# Helix by helix against a DUF7041 domain

Our target was a DUF7041 domain-containing protein from Nephilidae.

Target sequence: MEDISAVKIPAFVSSDPTLWFGMLESTFELAIPKPITDERTKYNYCVAHLSPVAAMAVRDVILSPGSTNPYSKLKEEVMPDAVKVKARKFANF

Starting minibinder: MSKEEELREILRRLRKVRRTAIRIYDYYERKSEENGYSPSEETARAIEQLLDQIDYKIEKAEKLLEELQ

Structure prediction before any mutation:
């Protein structure tokens, strides 16, 4: 019989990462007795459930020690390339 | 905090999360309608599984609370 304190992480939805992160964050709120709020814990759940392709795309973030907000950084890097392309357009000065 | 108070706090939080999950579903449905296509089976199933998990936890917590009252 499964323990109700455990959470079940949704399968990664590569076609809509924004939707997946919404579901993931709802799942963190389901944890009993208290919600999952720790950045490192959220990061570990996220990394464990990314598709292989998505994980490879953010390899540098995964291998970068010492980040104070590792989940937030990883989430930003997984977001659609269209958003990154806009940001890089200004950074090419 | 008593076990009864703890379960009531848990239920309040789970019910709030359920409302958020419904908003996620509504967003997905609205996006599908705007684009004239049906939701993918993969995405629809993922949202359904999330709601099932929430409803299971709520049901268990409600039963535990009833046993304490």
């Amino acid at each position: 019989m499964e323990d109700i304190s455990a959470v079940k992480i949704p399968a990664f939805v590569s076609s809509d990462p924004t939707l997946w992160f919404g579901m993931l964050e709802s799942t963190f709120e389901l944890a009993i007795p208290k919600p999952i709020t720790d950045e490192r814990t959220k990061y570990n759940y996220c990394v464990a459930h990314l598709s292989p392709v998505a994980a490879m795309a953010v390899r540098d973030v995964i291998l970068s020690p010492g980040s104070t907000n590792p989940y937030s950084k990883l989430k930003e890097e997984v977001m659609p390339d269209a958003v990154k392309v806009k940001a890089r357009k200004f950074a090419n000065f | 905090m008593s076990k009864e108070e703890e379960l009531r706090e848990i239920l309040r939080r789970l019910r709030k999360v359920r409302r958020t999950a419904i908003r996620i579903y509504d967003y997905y449905e609205r996006k599908s309608e705007e684009n004239g296509y049906s939701p993918s089976e993969e995405t629809a199933r993922a949202i359904e599984q999330l709601l099932d998990q929430i409803d299971y936890k709520i049901e268990k917590a409600e039963k535990l609370l009833e046993e304490l009252q």

Every structure and binding change you will meet here was predicted by computer, and none was measured in the lab.

## 1. Positions 6, 13, 24 and 27

We began with four replacements in the binder's first helix: Glu6 to Ser, Arg13 to Glu, Ile24 to Met and Tyr27 to Leu. Taken together, they appeared to strongly disfavor predicted binding, leaving no reliable placement on the target. Arg13 had hydrogen-bonded to the backbone of target Glu29, Ala31 and Pro33 while lying against Lys34 and Pro35. Glutamate cannot donate such bonds, which made it my leading suspect.

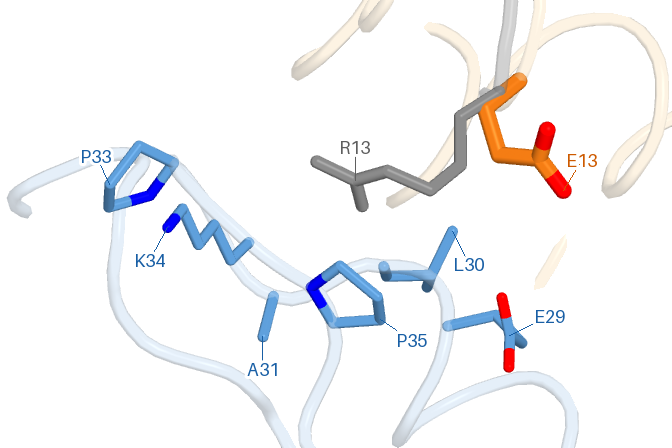
Arg13 to Glu, overlaid on the earlier pose near target Glu29, Ala31 and Pro33, with the old side chain gray, the new one orange and target residues blue. Dashes in these pictures mark polar contacts in a single prediction; the description keeps to bonds found in a majority of the models.

## 2. Positions 13 and 14

Next came Arg13 to Tyr with Leu14 to Val. The prediction read as sharply affinity-reducing, with no trustworthy complex. Tyrosine lacks arginine's fan of hydrogen-bond donors, and valine has less reach than the leucine that had rested on target Leu30. Either could have contributed.

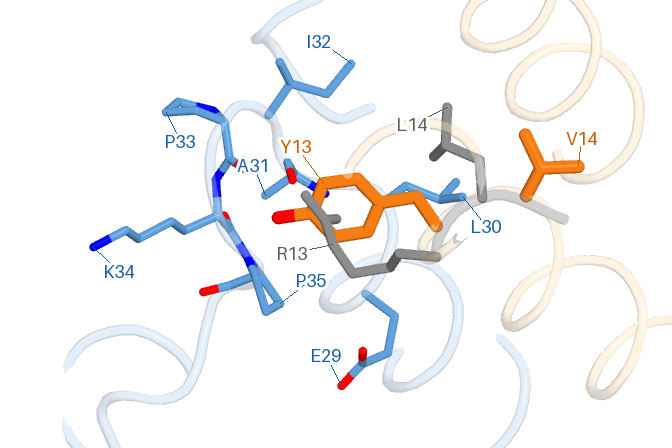
Arg13 to Tyr and Leu14 to Val, overlaid on the earlier pose beside target Glu29 through Pro35.

## 3. Positions 13, 17, 42 and 54

Incorporating Arg13 to His, Val17 to Ala, Glu42 to Arg and Ile54 to Gly was predicted to reduce affinity greatly, and the docking became uncertain. Val17 in the first helix and Ile54 in the second had both touched target Leu30. Trimming them probably uncovered that leucine, just as the shorter histidine compromised position 13.

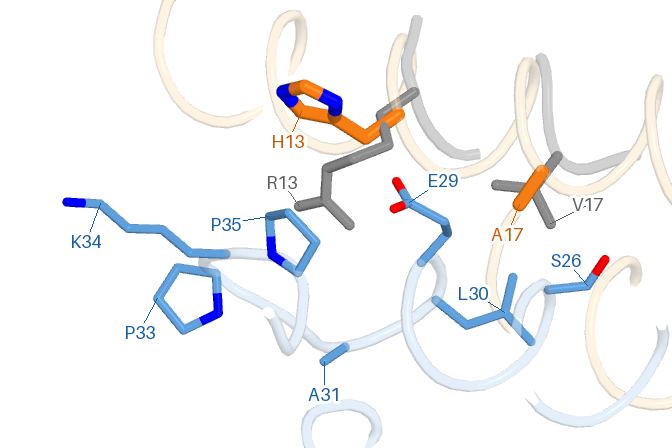
Arg13 to His and Val17 to Ala, overlaid on the earlier pose near target Ser26, Glu29, Leu30 and Pro33.

## 4. Positions 53 and 60

After Gln53 to Phe and Lys60 to Glu, both in the second helix, predicted binding deteriorated badly and no dependable pose emerged. Gln53 had hydrogen-bonded to the backbone of target Lys8, which a phenyl ring cannot do. Lys60 had leaned on target Ile4, and glutamate offers less hydrocarbon for that job.

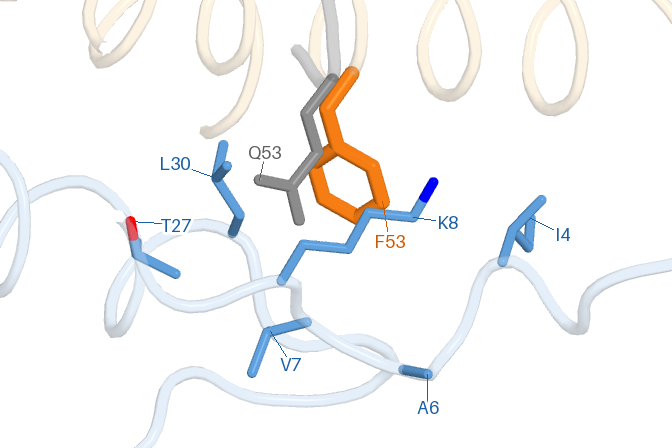
Gln53 to Phe, overlaid on the earlier pose near target Val7, Lys8 and Leu30.

## 5. Positions 13 and 57

With Arg13 to Asp and Lys57 to Ser, the binder was expected to hold the target far less avidly. It found no convincing position. Lys57 had reached the backbone of target Ile4 and Ala6 while touching Leu30 and Ile32. Both long, basic side chains thus became short ones, plausibly too short to reach the target's loops.

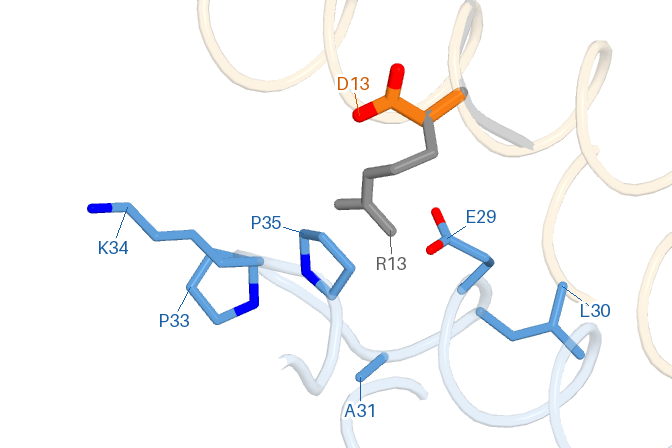
Arg13 to Asp, overlaid on the earlier pose near target Glu29, Ala31 and Pro33.

## 6. Positions 13 and 42

The mutant carrying Arg13 to Asn and Glu42 to Thr, set against our best design so far, the incumbent, was a much weaker predicted binder with no settled pose. Glu42 had only grazed target Phe12, so suspicion fell again on position 13. Asparagine can donate hydrogen bonds, but lacks arginine's length and charge.

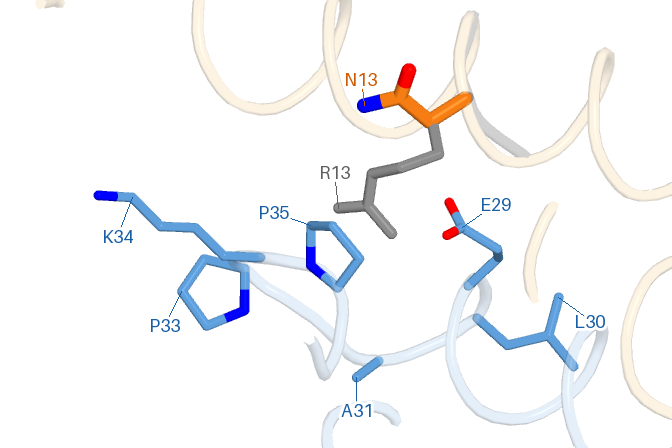
Arg13 to Asn, overlaid on the earlier pose beside target Glu29, Ala31 and Pro33.

## 7. Positions 24, 28, 31 and 53

Taken as a set, Ile24 to Val, Tyr28 to Leu, Lys31 to Phe and Gln53 to Arg appeared to weigh heavily against predicted binding, and the complex was unreliable. Consider what had been there: Ile24 on target Gly22, Tyr28 on target Leu19, Lys31 in a salt bridge with target Asp16, and Gln53 at target Lys8. Phenylalanine cannot form that bridge, and arginine may have been repelled by Lys8.

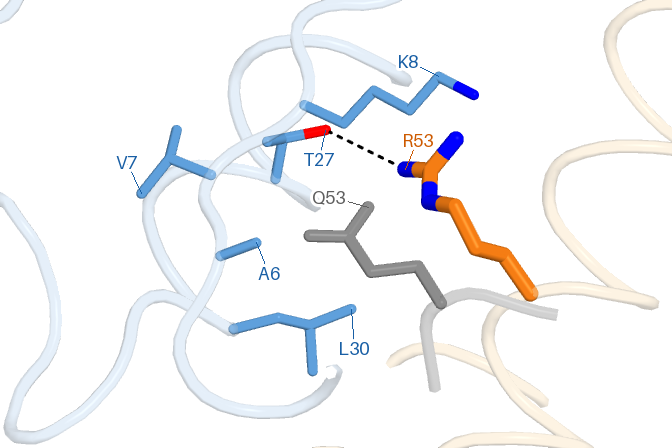
Gln53 to Arg, with target Val7, Lys8 and Leu30.

## 8. Positions 6 and 17

For Glu6 to Ser with Val17 to Glu, the computed verdict was affinity-reducing. Position 6 lost only a glancing touch on target Pro33. Glu17 gained a hydrogen bond to target Ser26 and still touched Leu30, but gave up valine's contact with Glu29. An acid probably sat poorly between that hydrophobic leucine and another acid. Elsewhere, binder Lys57 lost its bond to target Ile4, and new bonds from binder Glu42 and Gln49 did not compensate.

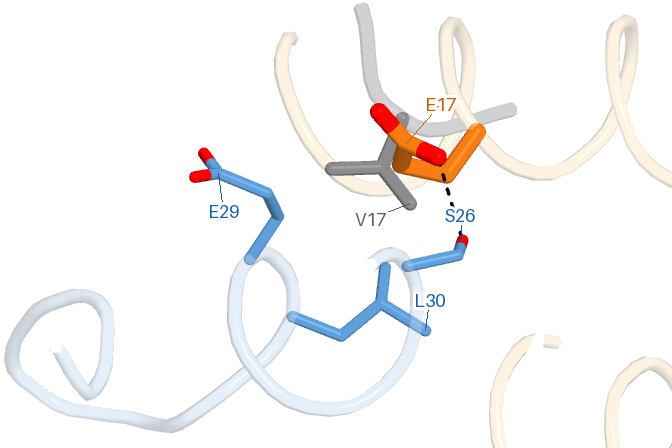
Val17 to Glu, with target Ser26, Glu29 and Leu30.

## 9. Positions 17 and 60

Introducing Val17 to Ala and Lys60 to Glu was forecast to cut affinity steeply, leaving the binder's placement unclear. Alanine would fill less of the space against target Ser26, Glu29 and Leu30, while glutamate might lose lysine's hold on target Ile4. Both had appeared in earlier mutants, but never alone.

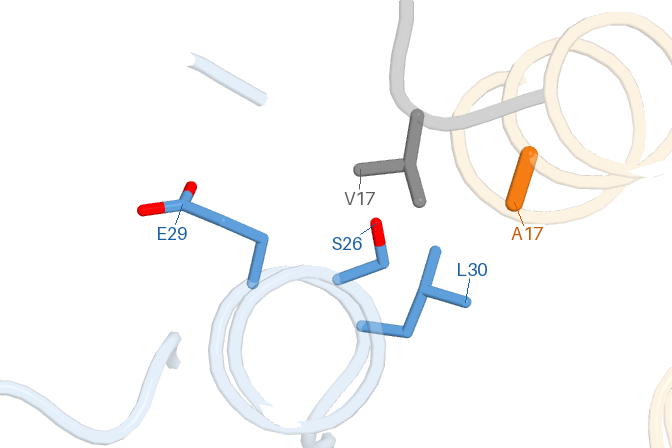
Val17 to Ala, beside target Ser26, Glu29 and Leu30.

## 10. Positions 24 and 54

Modelled binding after Ile24 to Gln and Ile54 to Phe declined. The polar glutamine kept no lasting contact where isoleucine had covered target Gly22. Phe54 still met target Leu30, but binder Val17 no longer did, and binder Tyr25 now touched target Leu19 and Met23. Perhaps the bulkier ring had disturbed how the helices sat.

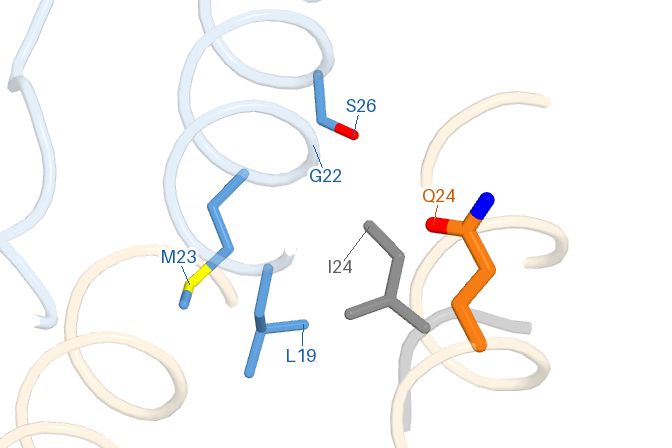
Ile24 to Gln, with target Leu19, Gly22, Met23 and Ser26.

## 11. Positions 10 and 54

With Ile10 to Trp and Ile54 to Trp, the prediction was that the binder might well bind less avidly. The pose shifted. Trp10 kept the contact with target Ile32 and added a backbone hydrogen bond to Leu30, while Trp54 left that leucine for target Ser26 and Phe90. Meanwhile, binder Arg13 lost its bonds to target Ala31 and Pro33. The large rings seemingly bought new contacts at the expense of better ones.

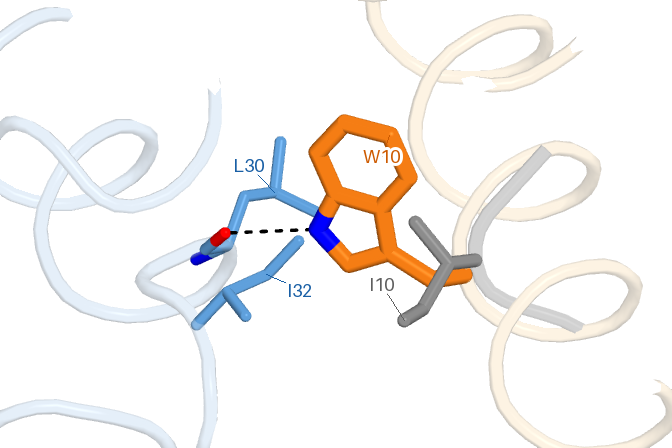
Ile10 to Trp, with the old binder overlaid on the new pose, beside target Leu30 and Ile32.

## 12. Positions 24 and 49

The mutant combining Ile24 to Met and Gln49 to Glu was a stronger predicted binder than the incumbent, and took its place. Where isoleucine had touched only target Gly22, flexible methionine spread over Leu19, Gly22 and Met23. Glu49 went from no persistent contact to brushing target Lys8. I would lean toward the wider hydrophobic coverage as the explanation, though the pair was never separated.

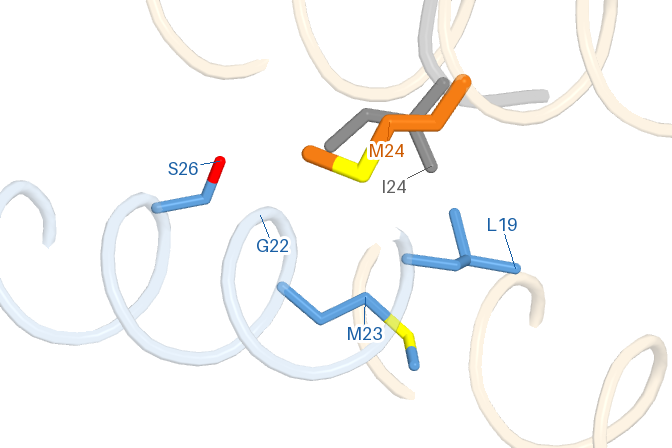
Ile24 to Met, with target Leu19, Gly22, Met23 and Ser26.

## 13. Positions 4, 20, 43 and 46

Taken jointly, Glu4 to Leu, Thr20 to Lys, Thr43 to Gln and Ala46 to Gly appeared to favor predicted binding, and all were carried into the new incumbent. Both threonines had merely skimmed the target. Now Lys20 formed a salt bridge with target Glu29, and Gln43 hydrogen-bonded to target Asp16 while resting on Leu19. Binder Tyr28 also bonded to that aspartate, and binder Glu42 to target Ser15.

Gly46 gave up most of alanine's contact with target Met23, and position 4 stayed out of the interface. Longer polar side chains reaching the target's acids were a likely source of the gain.

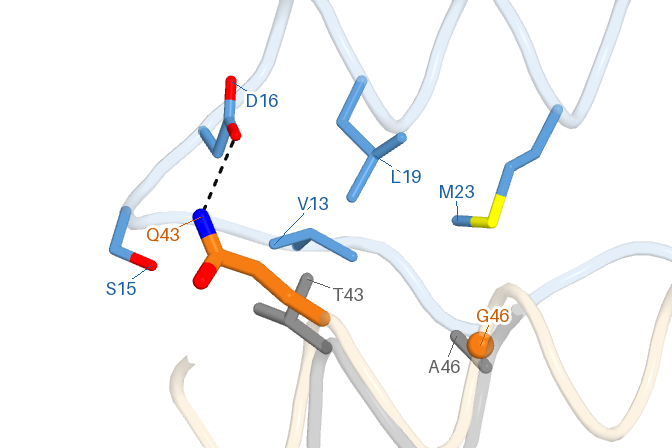
Thr43 to Gln and Ala46 to Gly, with target Ser15, Asp16, Leu19 and Met23.

## 14. Positions 20, 28, 42 and 56

The computed reading for Lys20 to Met, Tyr28 to Glu, Glu42 to Asp and Tyr56 to Val was strongly affinity-reducing, without a credible pose. Methionine could not keep the salt bridge to target Glu29. Glu28 would put an acid where tyrosine had bonded to target Asp16, and the shorter Asp42 might miss target Ser15. Tyr56 had hardly touched target Ile4.

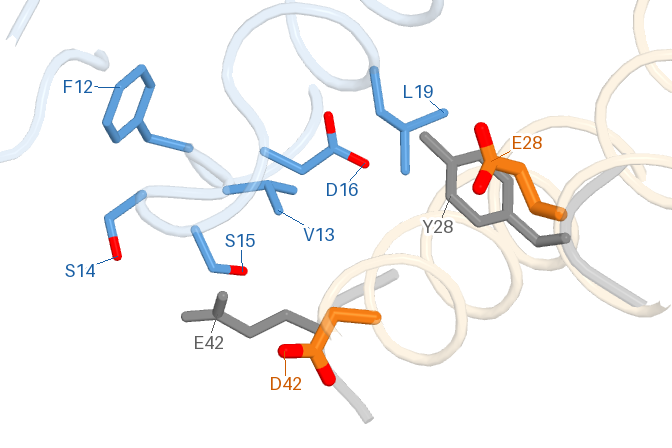
Tyr28 to Glu and Glu42 to Asp, overlaid on the earlier pose near target Val13, Ser15, Asp16 and Leu19.

## 15. Positions 20 and 50

Adding Lys20 to Glu and Leu50 to Glu was predicted to lower affinity drastically, and no clear binding mode remained. The first reversed the charge facing target Glu29. The second put a carboxylate where leucine had nestled against target Met23 and Ser26. Repulsion and the cost of burying a charge were both plausible.

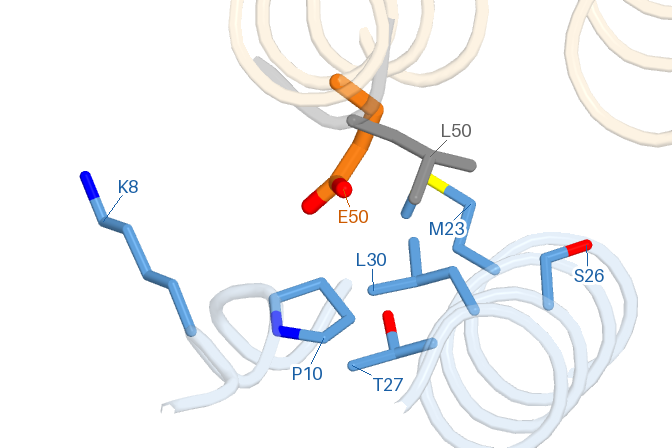
Leu50 to Glu, overlaid on the earlier pose near target Met23, Ser26 and Leu30.

## 16. Positions 16 and 63

Following Lys16 to Arg and Lys63 to Ala, predicted binding remained comparable, and the incumbent stayed. Neither position engaged the target consistently before or after, which probably explains the tolerance. Binder Lys57 slipped off target Ile32 at little apparent cost.

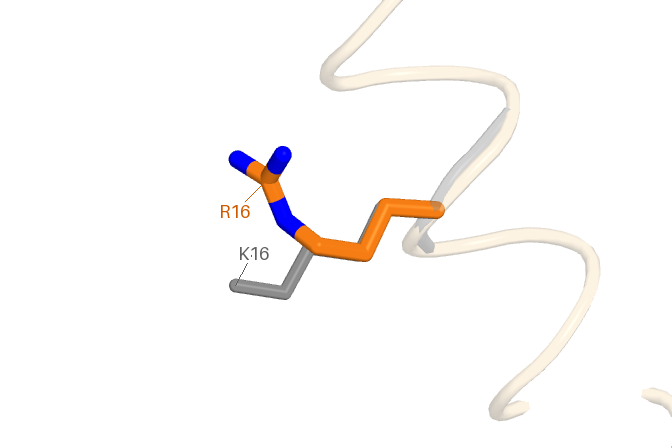
Lys16 to Arg, with no target residue close enough to be drawn.

## 17. Positions 14 and 51

With Leu14 to Val and Leu51 to Phe, the binder was expected to bind less avidly. Val14 still touched target Leu30, and position 51 stayed off the target, so their own contacts did not explain this. Binder Lys57, however, lost its bond to target Ile4 and traded packing on Leu30 for a backbone bond there, hinting at an indirect adjustment.

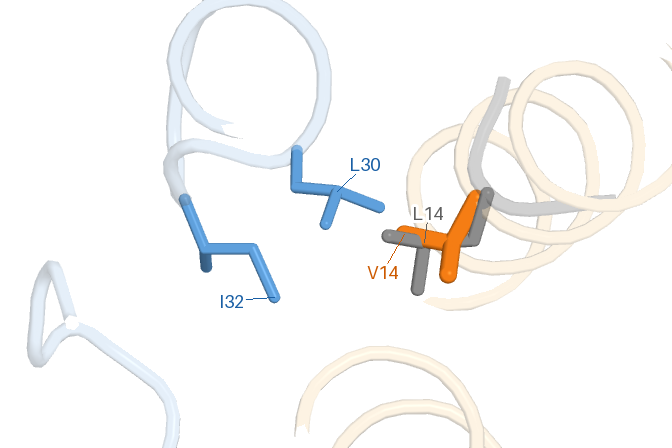
Leu14 to Val, beside target Leu30 and Ile32.

## 18. Positions 10, 13, 40 and 49

Against the incumbent, the mutant with Ile10 to Ser, Arg13 to Leu, Ser40 to Gly and Glu49 to Tyr was a far weaker predicted binder that could not be placed reliably. Ser40, in the binder's loop, and Glu49 had been marginal contacts. More likely, serine offered too little to target Ile32, and leucine could not hydrogen-bond to the backbone nearby.

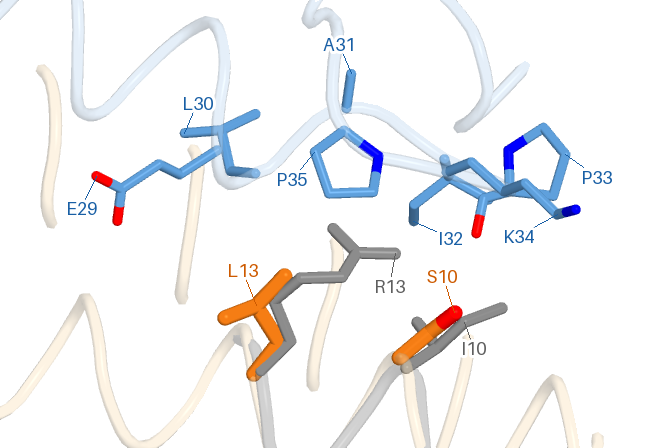
Arg13 to Leu and Ile10 to Ser, overlaid on the earlier pose beside target Glu29 through Pro35.

## 19. Positions 13 and 60

Taken as a pair, Arg13 to Lys and Lys60 to Arg appeared to disfavor predicted binding severely. Arg60 kept the contact with target Ile4 and added a salt bridge to Asp3. But Lys13 touched only target Pro35, with arginine's backbone bonds all gone, and binder Leu14 and Gln53 came off target Leu30. Since both charges were preserved, I inferred that the shape of arginine's guanidinium group mattered at position 13.

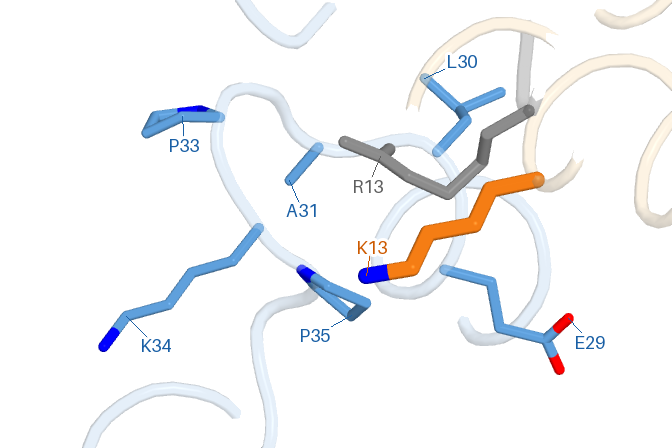
Arg13 to Lys, with target Glu29, Ala31, Pro33 and Pro35.

## What the target asked for

The best design was mutant 13, which had a confidently modelled interface and better predicted binding than the start. It carried Glu4 to Leu, Thr20 to Lys, Ile24 to Met, Thr43 to Gln, Ala46 to Gly and Gln49 to Glu.

Final sequence: MSKLEELREILRRLRKVRRKAIRMYDYYERKSEENGYSPSEEQARGIEELLDQIDYKIEKAEKLLEELQ

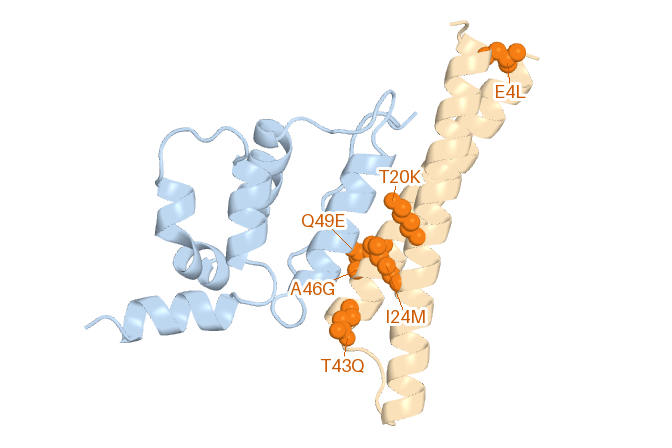
The whole final complex, with the target pale blue, the binder pale orange and side chains that differ from the start as orange spheres.

So what did the predictions favor, remembering that no replacement was tested alone? Above all, they favored arginine at binder position 13, bonding to the backbone where the target's helix runs into a loop. Every mutant without it fared far worse. Binder Gln53 and Lys57 supplied similar long donors to the target's backbone at Ile4, Ala6 and Lys8, with Lys60 resting on Ile4.

In the middle, they favored moderately sized hydrophobic side chains: binder Leu14, Val17 and Ile54 around target Leu30, Ile10 on target Ile32, Met24 and Leu50 on target Met23, and Ile47 on target Leu19. Around these, they favored polar partners: binder Lys20 for target Glu29, Tyr28 and Gln43 for target Asp16, and Glu42 for target Ser15.

They argued against acids in the hydrophobic patch or facing the target's own acids, against shrinking the side chains around target Leu30, and against bulky rings at binder position 54.